Researcher: How does a nanobody grip a surface where hydrophobic side chains lie among lysines and glutamates? That is the problem on this DUF2922 domain-containing protein from Dialister.

The target sequence is MAKKLQLVFKTAANTTSTVSIENAKEDLTLDEAKTAAAKILPVLTTKSGVEVISFEKAVLTTTTQEVLE

The starting nanobody is QVQLVESGGGLVQAGGSLRLACIASGRTIKNDFVAWFRQAPGKEREFVAAILVIVGLTYYGESVKGRFTISRDNAKNTVYLQMNRLKPEDTAVYFCAATETVYRLYYKAERWSFWGQGTQVTVSS

Computed backbone of the complex, before any changes:
């Protein structure tokens, strides 16, 4: 099934900044998501130039479809 | 202490495809950013693409976006660059690079810690 990973960060302006990864692997763990977030935080930019200050959460969305017969 | 070996380069006609591999040894690259850079004669190394291996987050240079795809195979400790719709302007030596920490200016070659020897890609008309 298709999985989408969203890494949600908080900015210095009390807004959120989200990094989206399509086609996340099936066995993705929270520890892997946290490791990725820590590595991404130092290079993350916003369009307005507001500083990204912390990782808030990881959201994994799984989409499934079933053909009814 | 990671060693990187590139393979898959060669001669291809414009419009063709090639797949490069960056095979890592010495340690796992699962916690690394891995990138491809390229260098045409008389030019500086140019950023092509990068991947944060652990989650598969990708970055692309504008000149290759939509034509090149970076991917990984963690079981083989390997990163790939699929190059489609190749143009003569893509002719260069392609280098694989790795680092555990990347800085804001990741597209600059000096931000990368470990390098392979390079593989030649030649695109003819």
């Amino acid at each position: 099934m298709a999985k989408k990973l969203q890494l949600v960060f908080k900015t210095a302006a009390n807004t959120t900044s989200t990094v989206s990864i399509e086609n996340a692997k099936e066995d993705l763990t929270l520890d892997e998501a946290k490791t990725a977030a820590a590595k991404i935080l130092p290079v993350l930019t916003t369009k307005s130039g507001v500083e990204v200050i912390s990782f808030e959460k990881a959201v994994l969305t799984t989409t499934t479809q079933e053909v009814l017969e | 202490q990671v060693q990187l070996v590139e393979s898959g380069g060669g001669l291809v006609q414009a419009g063709g495809s090639l797949r490069l591999a960056c095979i890592a040894s010495g340690r796992t690259i699962k916690n690394d950013f891995v990138a491809w850079f390229r260098q045409a004669p008389g030019k500086e190394r140019e950023f092509v693409a990068a991947i944060l291996v652990i989650v598969g987050l990708t970055y692309y240079g504008e000149s290759v976006k939509g034509r090149f795809t970076i991917s990984r195979d963690n079981a083989k400790n390997t990163v790939y660059l699929q190059m489609n719709r190749l143009k003569p302007e893509d002719t260069a030596v392609y280098f694989c690079a790795a680092t555990e920490t990347v800085y804001r200016l990741y597209y600059k070659a000096e931000r990368w810690s470990f390098w392979g020897q390079g593989t030649q890609v030649t695109v003819s008309s």

Modeller: All structures and outcomes here are computed, with a score judging the predicted interface, and none is measured. Numbering runs sequentially along each chain, without an antibody scheme. The target offers a helical stretch from Glu32 to Val43, flanked by strands and loops. Substitutions are always in the binder, and each step is compared with the current lead, initially the starting nanobody.

Researcher: Take Ile54→Leu in CDR2 with Thr101→Glu in CDR3. Ile54 rests on the target's Glu32, Thr35 and Ala36, while Thr101 has no lasting contact.

Modeller: The pair is superior by the score and becomes the current lead. Leu54 keeps the same partners, and Glu101 forms a salt bridge with the target's Lys39. The binder's Tyr59 also reaches target Val43, and its Arg104 bonds to the target's Leu44 backbone and Glu51. Charge pairing plausibly helps, but neither substitution is isolated.

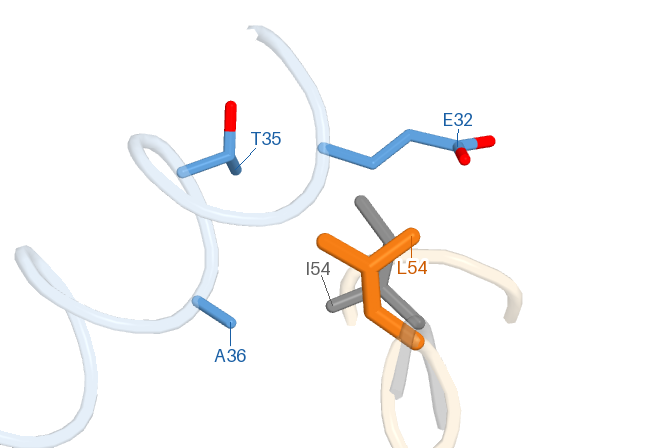
Ile54→Leu beside Glu32, Thr35 and Ala36, with the old side chain gray, the new one orange and target residues blue. Each close-up shows one of several predicted models, with close polar atoms joined by dashes; the discussion ignores those that don't recur across predictions.

Researcher: What about Asn31→Asp, Arg104→Pro and Ser113→Lys? Asn31 in CDR1 hydrogen-bonds through its backbone to target Lys39, Arg104 engages target Val43, Leu44, Thr45 and Glu51, and Ser113 has no steady partner.

Modeller: By the score, this is far inferior. Asp31 keeps the backbone bond, but Pro104 only grazes the target's Pro42 and Val43, and the binder's Tyr59, Tyr103 and Tyr106 lose their contacts. Proline's constrained backbone may distort CDR3.

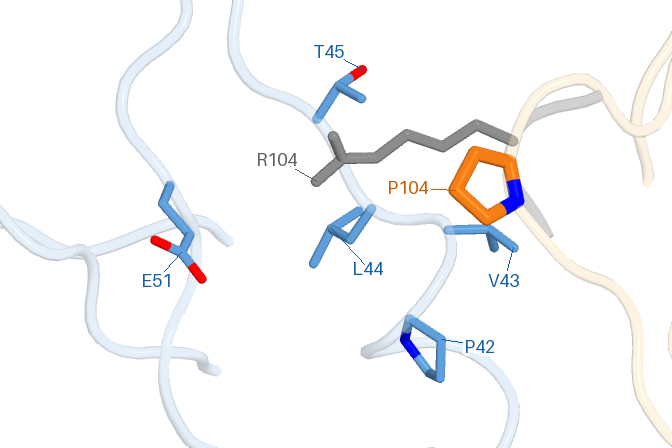
Arg104→Pro near the target's Pro42, Val43, Leu44, Thr45 and Glu51.

Researcher: Consider Leu54→Phe, Glu101→Thr and Val102→Ile. Leu54 lies against the target helix, Glu101 pairs with its Lys39, and Val102 touches its Val43.

Modeller: The variant is greatly inferior by the score, with no reliably predicted placement. Thr101 was tolerated in the starting design, so crowding by the phenyl ring or the larger Ile102 may contribute.

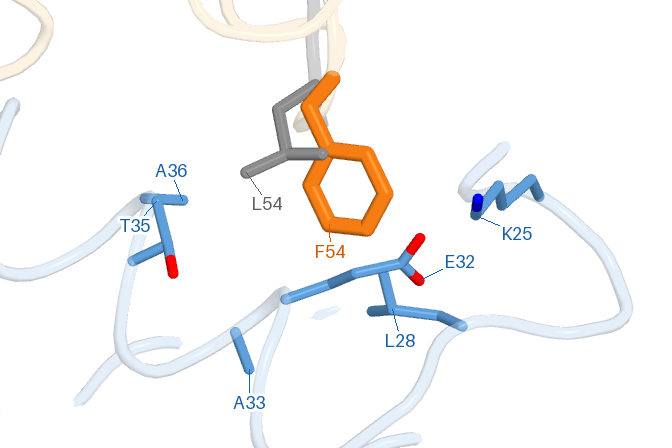
Leu54→Phe laid onto the earlier pose, near the target's Glu32, Thr35 and Ala36.

Researcher: And Phe33→Trp with Val102→Leu? Phe33 in CDR1 leans on target Lys39, and Val102 on target Val43.

Modeller: This one is superior by the score, so both substitutions enter the current lead. Trp33 covers the target's Ile40 and Val43 and hydrogen-bonds to its Lys39 backbone. Leu102 stays on Val43, and the binder's Arg104 gains a backbone-to-backbone bond with target Pro42. The larger side chains probably cover this hydrophobic patch more fully.

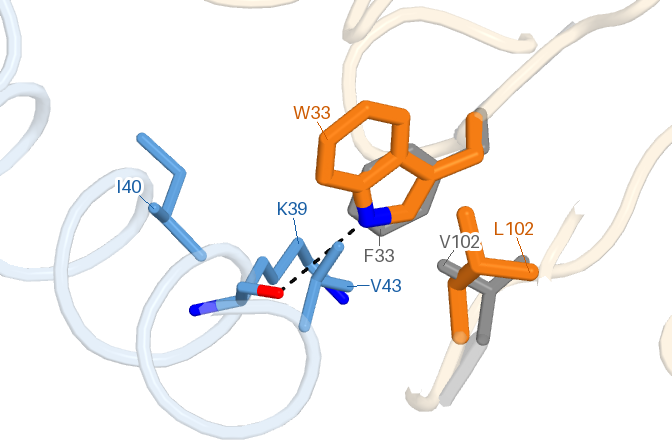
Phe33→Trp and Val102→Leu at the target's Lys39, Ile40 and Val43.

Researcher: How do Val55→Ile and Glu101→Asp fare? Val55 in CDR2 meets target Leu5, Ile21 and Ala36, and Glu101 bridges to target Lys39.

Modeller: They are about level by the score, and the current lead stays. Both replacements keep their partners, and the binder's Lys30 pairs with target Glu32. Preserving the chemistry seems sufficient here.

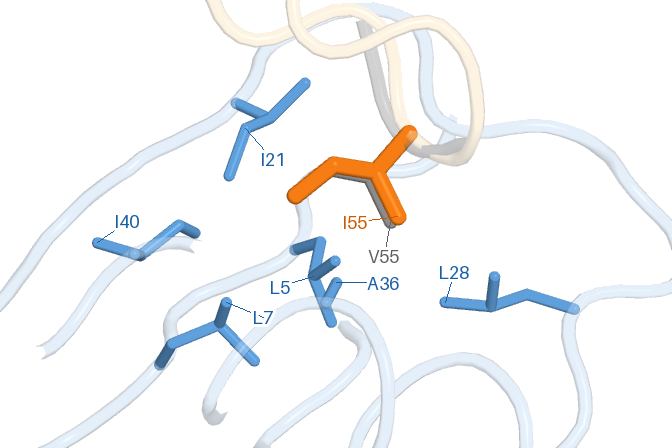
Val55→Ile among the target's Leu5, Ile21 and Ala36.

Researcher: Now Asn31→Tyr and Arg104→Phe. Asn31 has its backbone bond to target Lys39, and Arg104 has contacts from target Pro42 through Thr45, plus the Glu51 salt bridge.

Modeller: The score finds little difference, so neither is adopted. Tyr31 keeps the bond and adds contact with target Thr35, while Phe104 retains only the backbone bond to Pro42. The binder's Lys30 pairs with target Glu32 but nears the like-charged target Lys25. Either gains offset losses, or arginine's side chain matters less than its contacts suggest.

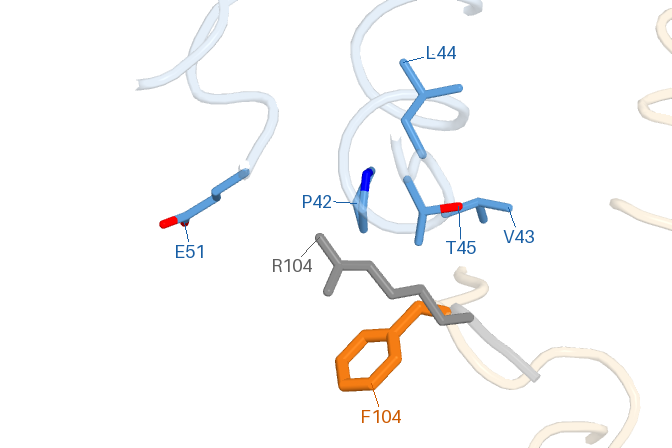
Arg104→Phe beside the target's Pro42, Val43, Leu44, Thr45 and Glu51.

Researcher: Within CDR2, what of Leu52→Phe, Gly56→Arg and Leu57→Ile? On the target, Leu52 contacts Ala36, Lys39 and Ile40, Gly56 brushes Ile21, and Leu57 covers Val19, Ile21 and Ile40.

Modeller: These are inferior by the score, by a wide margin, and the binder's position becomes uncertain. Extra bulk and altered branching may overcrowd a loop fitted between the target's helix and strand.

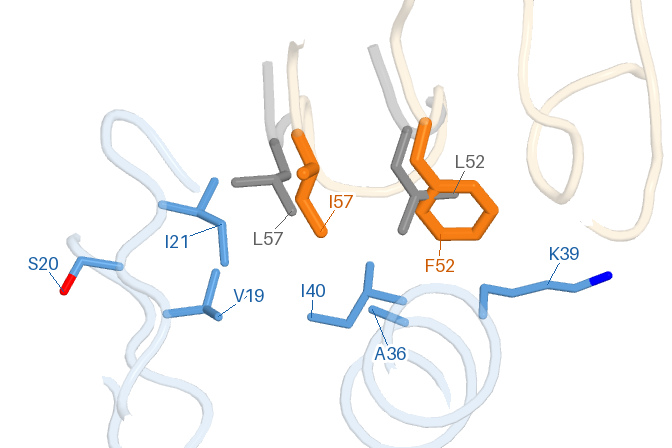
Leu52→Phe and Leu57→Ile near the target's Val19, Ile21, Ala36, Lys39 and Ile40.

Researcher: Suppose Leu52→Arg comes with Leu102→Ser. These leucines sit on the target's Ala36, Lys39 and Ile40, and on its Val43, respectively.

Modeller: The result is far inferior by the score and yields no dependable complex. Arginine would bring positive charge beside Lys39, while serine offers little hydrophobic surface to Val43. Either could be responsible.

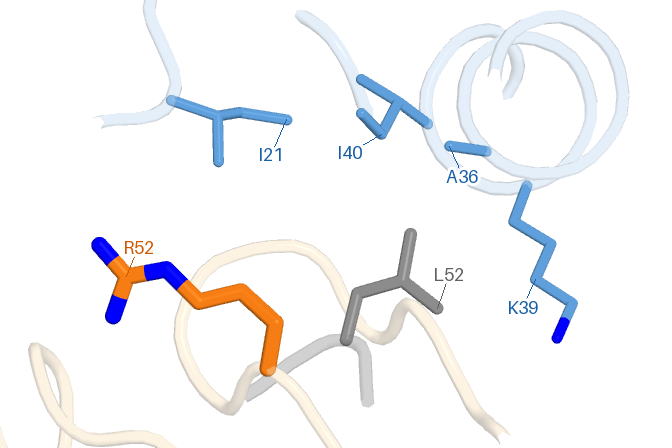
Leu52→Arg near the target's Ile21, Ala36, Lys39 and Ile40.

Researcher: What follows from Glu100→Phe and Tyr103→Trp in CDR3? Glu100 has a backbone hydrogen bond with target Lys39, and Tyr103 rests on target Pro42.

Modeller: By the score, the pair is inferior. Phe100 keeps the bond and leans on Lys39, Trp103 stays on Pro42, and the binder's Lys30 again approaches target Glu32 and Lys25. However, the binder's Glu101 loses its salt bridge, so weaker charge matching around Lys39 is a plausible cause.

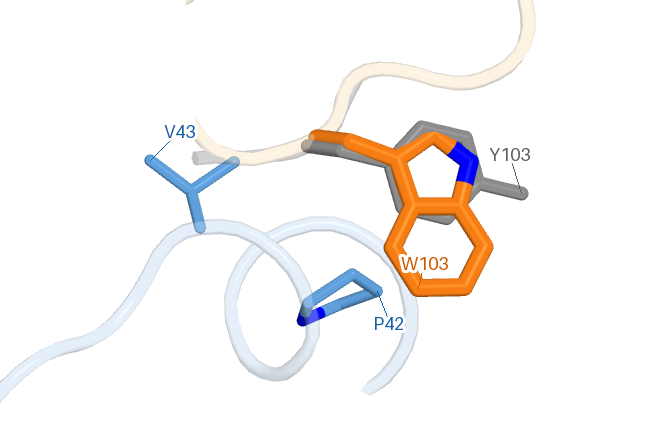
Tyr103→Trp against the target's Pro42 and Val43.

Researcher: Take Trp33→Asn, Leu54→Ile and Leu102→Thr. Trp33 spans target Lys39, Ile40 and Val43, Leu54 meets target Glu32, Thr35 and Ala36, and Leu102 touches Val43.

Modeller: This combination proves much inferior by the score, with no trustworthy docking arrangement. Isoleucine served at 54 in the starting design, so the likelier trouble is putting two small polar residues over the hydrophobic patch.

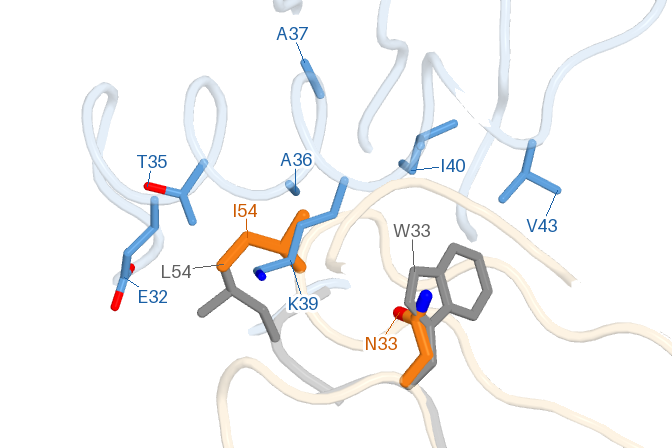
Leu54→Ile and Trp33→Asn laid onto the earlier pose, along the target's helix from Glu32 to Val43.

Researcher: How about Glu100→Ala, Leu102→Asp and Arg104→Lys? The originals engage the target's Lys39, its Val43, and its Pro42 through Thr45 plus Glu51, respectively.

Modeller: The score rates this far inferior. Ala100 and Asp102 hold no steady contact, and Lys104 touches only Pro42. The binder's Glu101 and Tyr103 disengage too, although its Leu105 reaches Val43 and its Lys30 approaches target Glu32 and Lys25. A carboxylate is costly to bury against valine, which may unsettle CDR3.

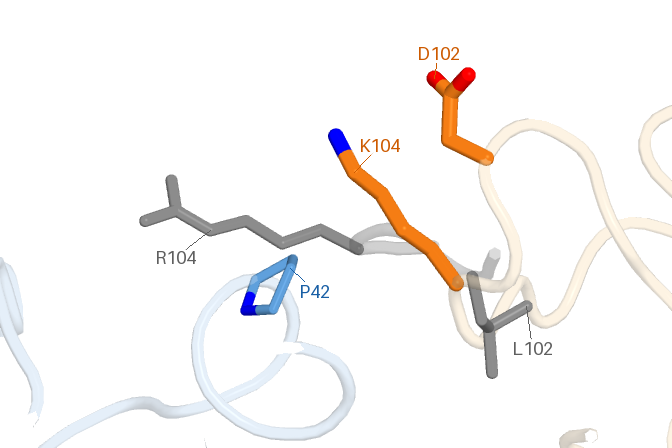
Arg104→Lys and Leu102→Asp near the target's Pro42, with the old binder laid onto the new pose.

Researcher: Consider Leu52→Met and Leu57→Asp. Both leucines touch target Ile40, with Leu52 also on its Ala36 and Lys39, and Leu57 on its Val19 and Ile21.

Modeller: They are heavily inferior by the score, and no convincing binding mode emerges. Methionine stays hydrophobic, so aspartate facing nonpolar side chains is the stronger suspect, though it is not tested alone.

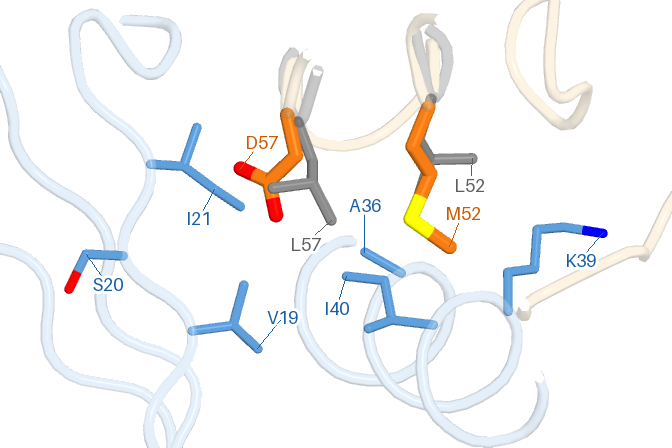
Leu52→Met and Leu57→Asp laid onto the earlier pose, near the target's Val19, Ile21, Ala36 and Ile40.

Researcher: And Leu52→Lys with Val55→Ile? Leu52 lies on target Ala36, Lys39 and Ile40, and Val55 on target Leu5, Ile21 and Ala36.

Modeller: Far inferior by the score, this variant has no reliable placement. Ile55 was tolerated earlier, which points to Lys52, probably because its charge would be partly buried beside the target's own lysine.

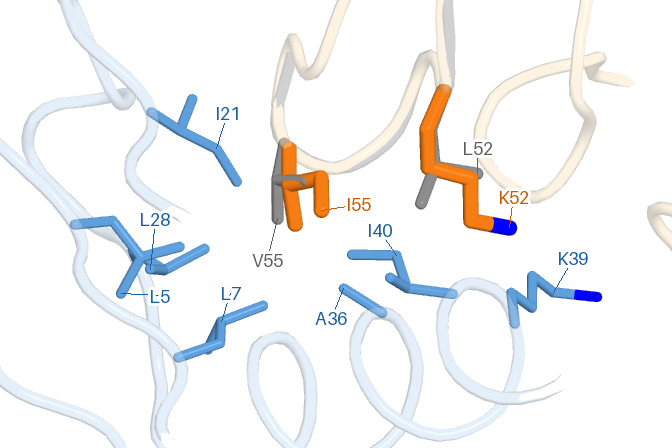
Leu52→Lys and Val55→Ile laid onto the earlier pose, near the target's Leu5, Ile21, Ala36, Lys39 and Ile40.

Researcher: What happens with Leu52→Phe, Gly56→Asn and Arg104→Gln? Leu52 sits on the target helix, Gly56 skims target Ile21, and Arg104 reaches target Pro42 through Thr45 and Glu51.

Modeller: By the score, the design is greatly inferior. Phe52 keeps leucine's partners, Asn56 brushes target Ile21, Glu22 and Asn23, and Gln104 loses only the salt bridge. The binder's Asn31 loses its bond to Lys39, and its Leu54 leaves Ala36. Since Phe104 gave up that bridge with little net effect, crowding in CDR2 seems more likely.

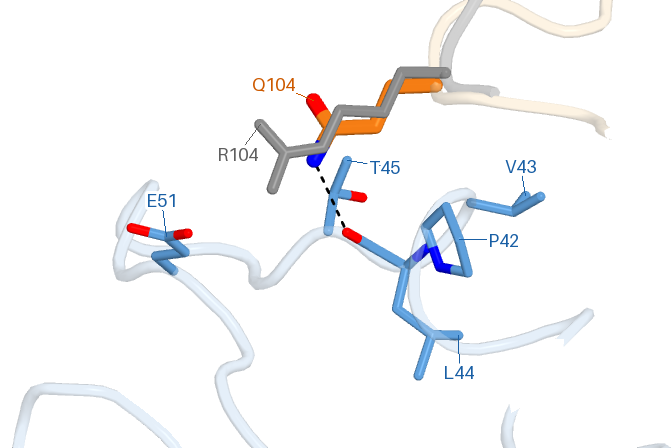
Arg104→Gln beside the target's Pro42, Val43, Leu44, Thr45 and Glu51.

Researcher: Take Trp33→Phe with Leu52→Glu. Both old residues contact target Lys39 and Ile40, with Trp33 also on its Val43 and Leu52 on its Ala36.

Modeller: That is inferior by the score. Phe33 touches the same residues without the hydrogen bond, while Glu52 keeps only Ile40 and makes no salt bridge with Lys39. The binder's Glu101 bridge and its Arg104 bond to target Pro42 also disappear. Reduced hydrophobic cover may loosen the fit.

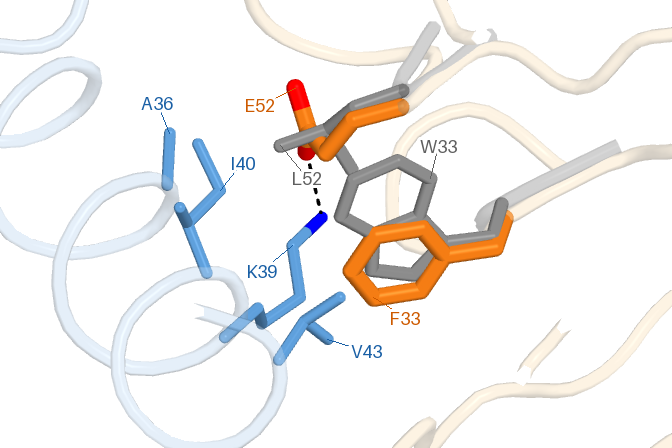
Trp33→Phe and Leu52→Glu at the target's Ala36, Lys39, Ile40 and Val43.

Researcher: What about Thr99→Val, Leu105→Asp and Lys108→Arg? None of these CDR3 residues steadily touches the target.

Modeller: The trio is superior by the score and becomes the current lead. The new residues make no steady contact either. The binder's Trp33 loses its hydrogen bond, and its Lys30 pairs with target Glu32 near target Lys25, as in several unimproved variants. The contacts do not explain this gain.

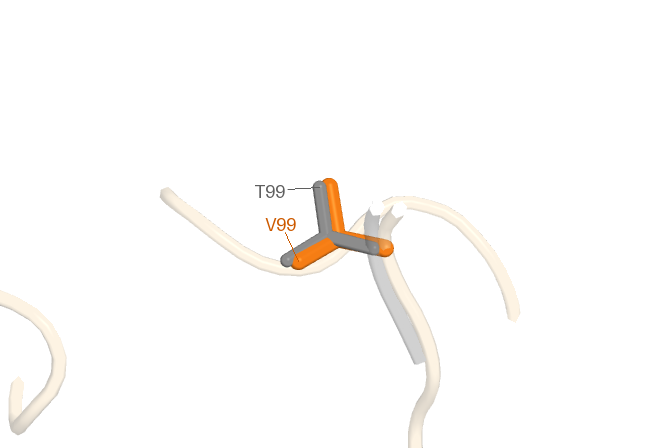
Thr99→Val, with no target residue close enough to be drawn.

Researcher: Which design is best overall?

Modeller: This one, which is far superior to the start by the score and has a confidently predicted interface. It carries Phe33→Trp, Ile54→Leu, Thr99→Val, Thr101→Glu, Val102→Leu, Leu105→Asp and Lys108→Arg.

Its sequence is QVQLVESGGGLVQAGGSLRLACIASGRTIKNDWVAWFRQAPGKEREFVAAILVLVGLTYYGESVKGRFTISRDNAKNTVYLQMNRLKPEDTAVYFCAAVEELYRDYYRAERWSFWGQGTQVTVSS

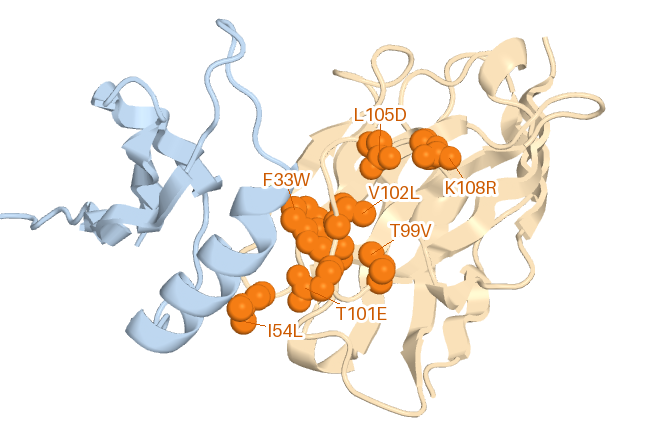
The whole final complex, with the target pale blue, the binder pale orange and side chains that differ from the start as orange spheres.

Researcher: So what does this target want from a binder?

Modeller: The predictions favor aliphatic residues at binder positions 52, 54, 55 and 57, fitted against the target's helix and its Leu5, Val19 and Ile21. They favor tryptophan at binder 33 and leucine at 102 over the target's Ile40 and Val43 patch, with the binder's tyrosines around target Pro42 and Val43. Target Lys39 suits an acid at binder 101, alongside backbone bonds from 31 and 100. Arginine at binder 104 reaches target Glu51, although that bridge appears dispensable.

The predictions disfavor charge at binder 52 or 57, small polar residues at 33 or 102, proline at 104, and bulky additions to CDR2, including replacements for Gly56. Because the substitutions came in groups, each of these preferences remains an inference.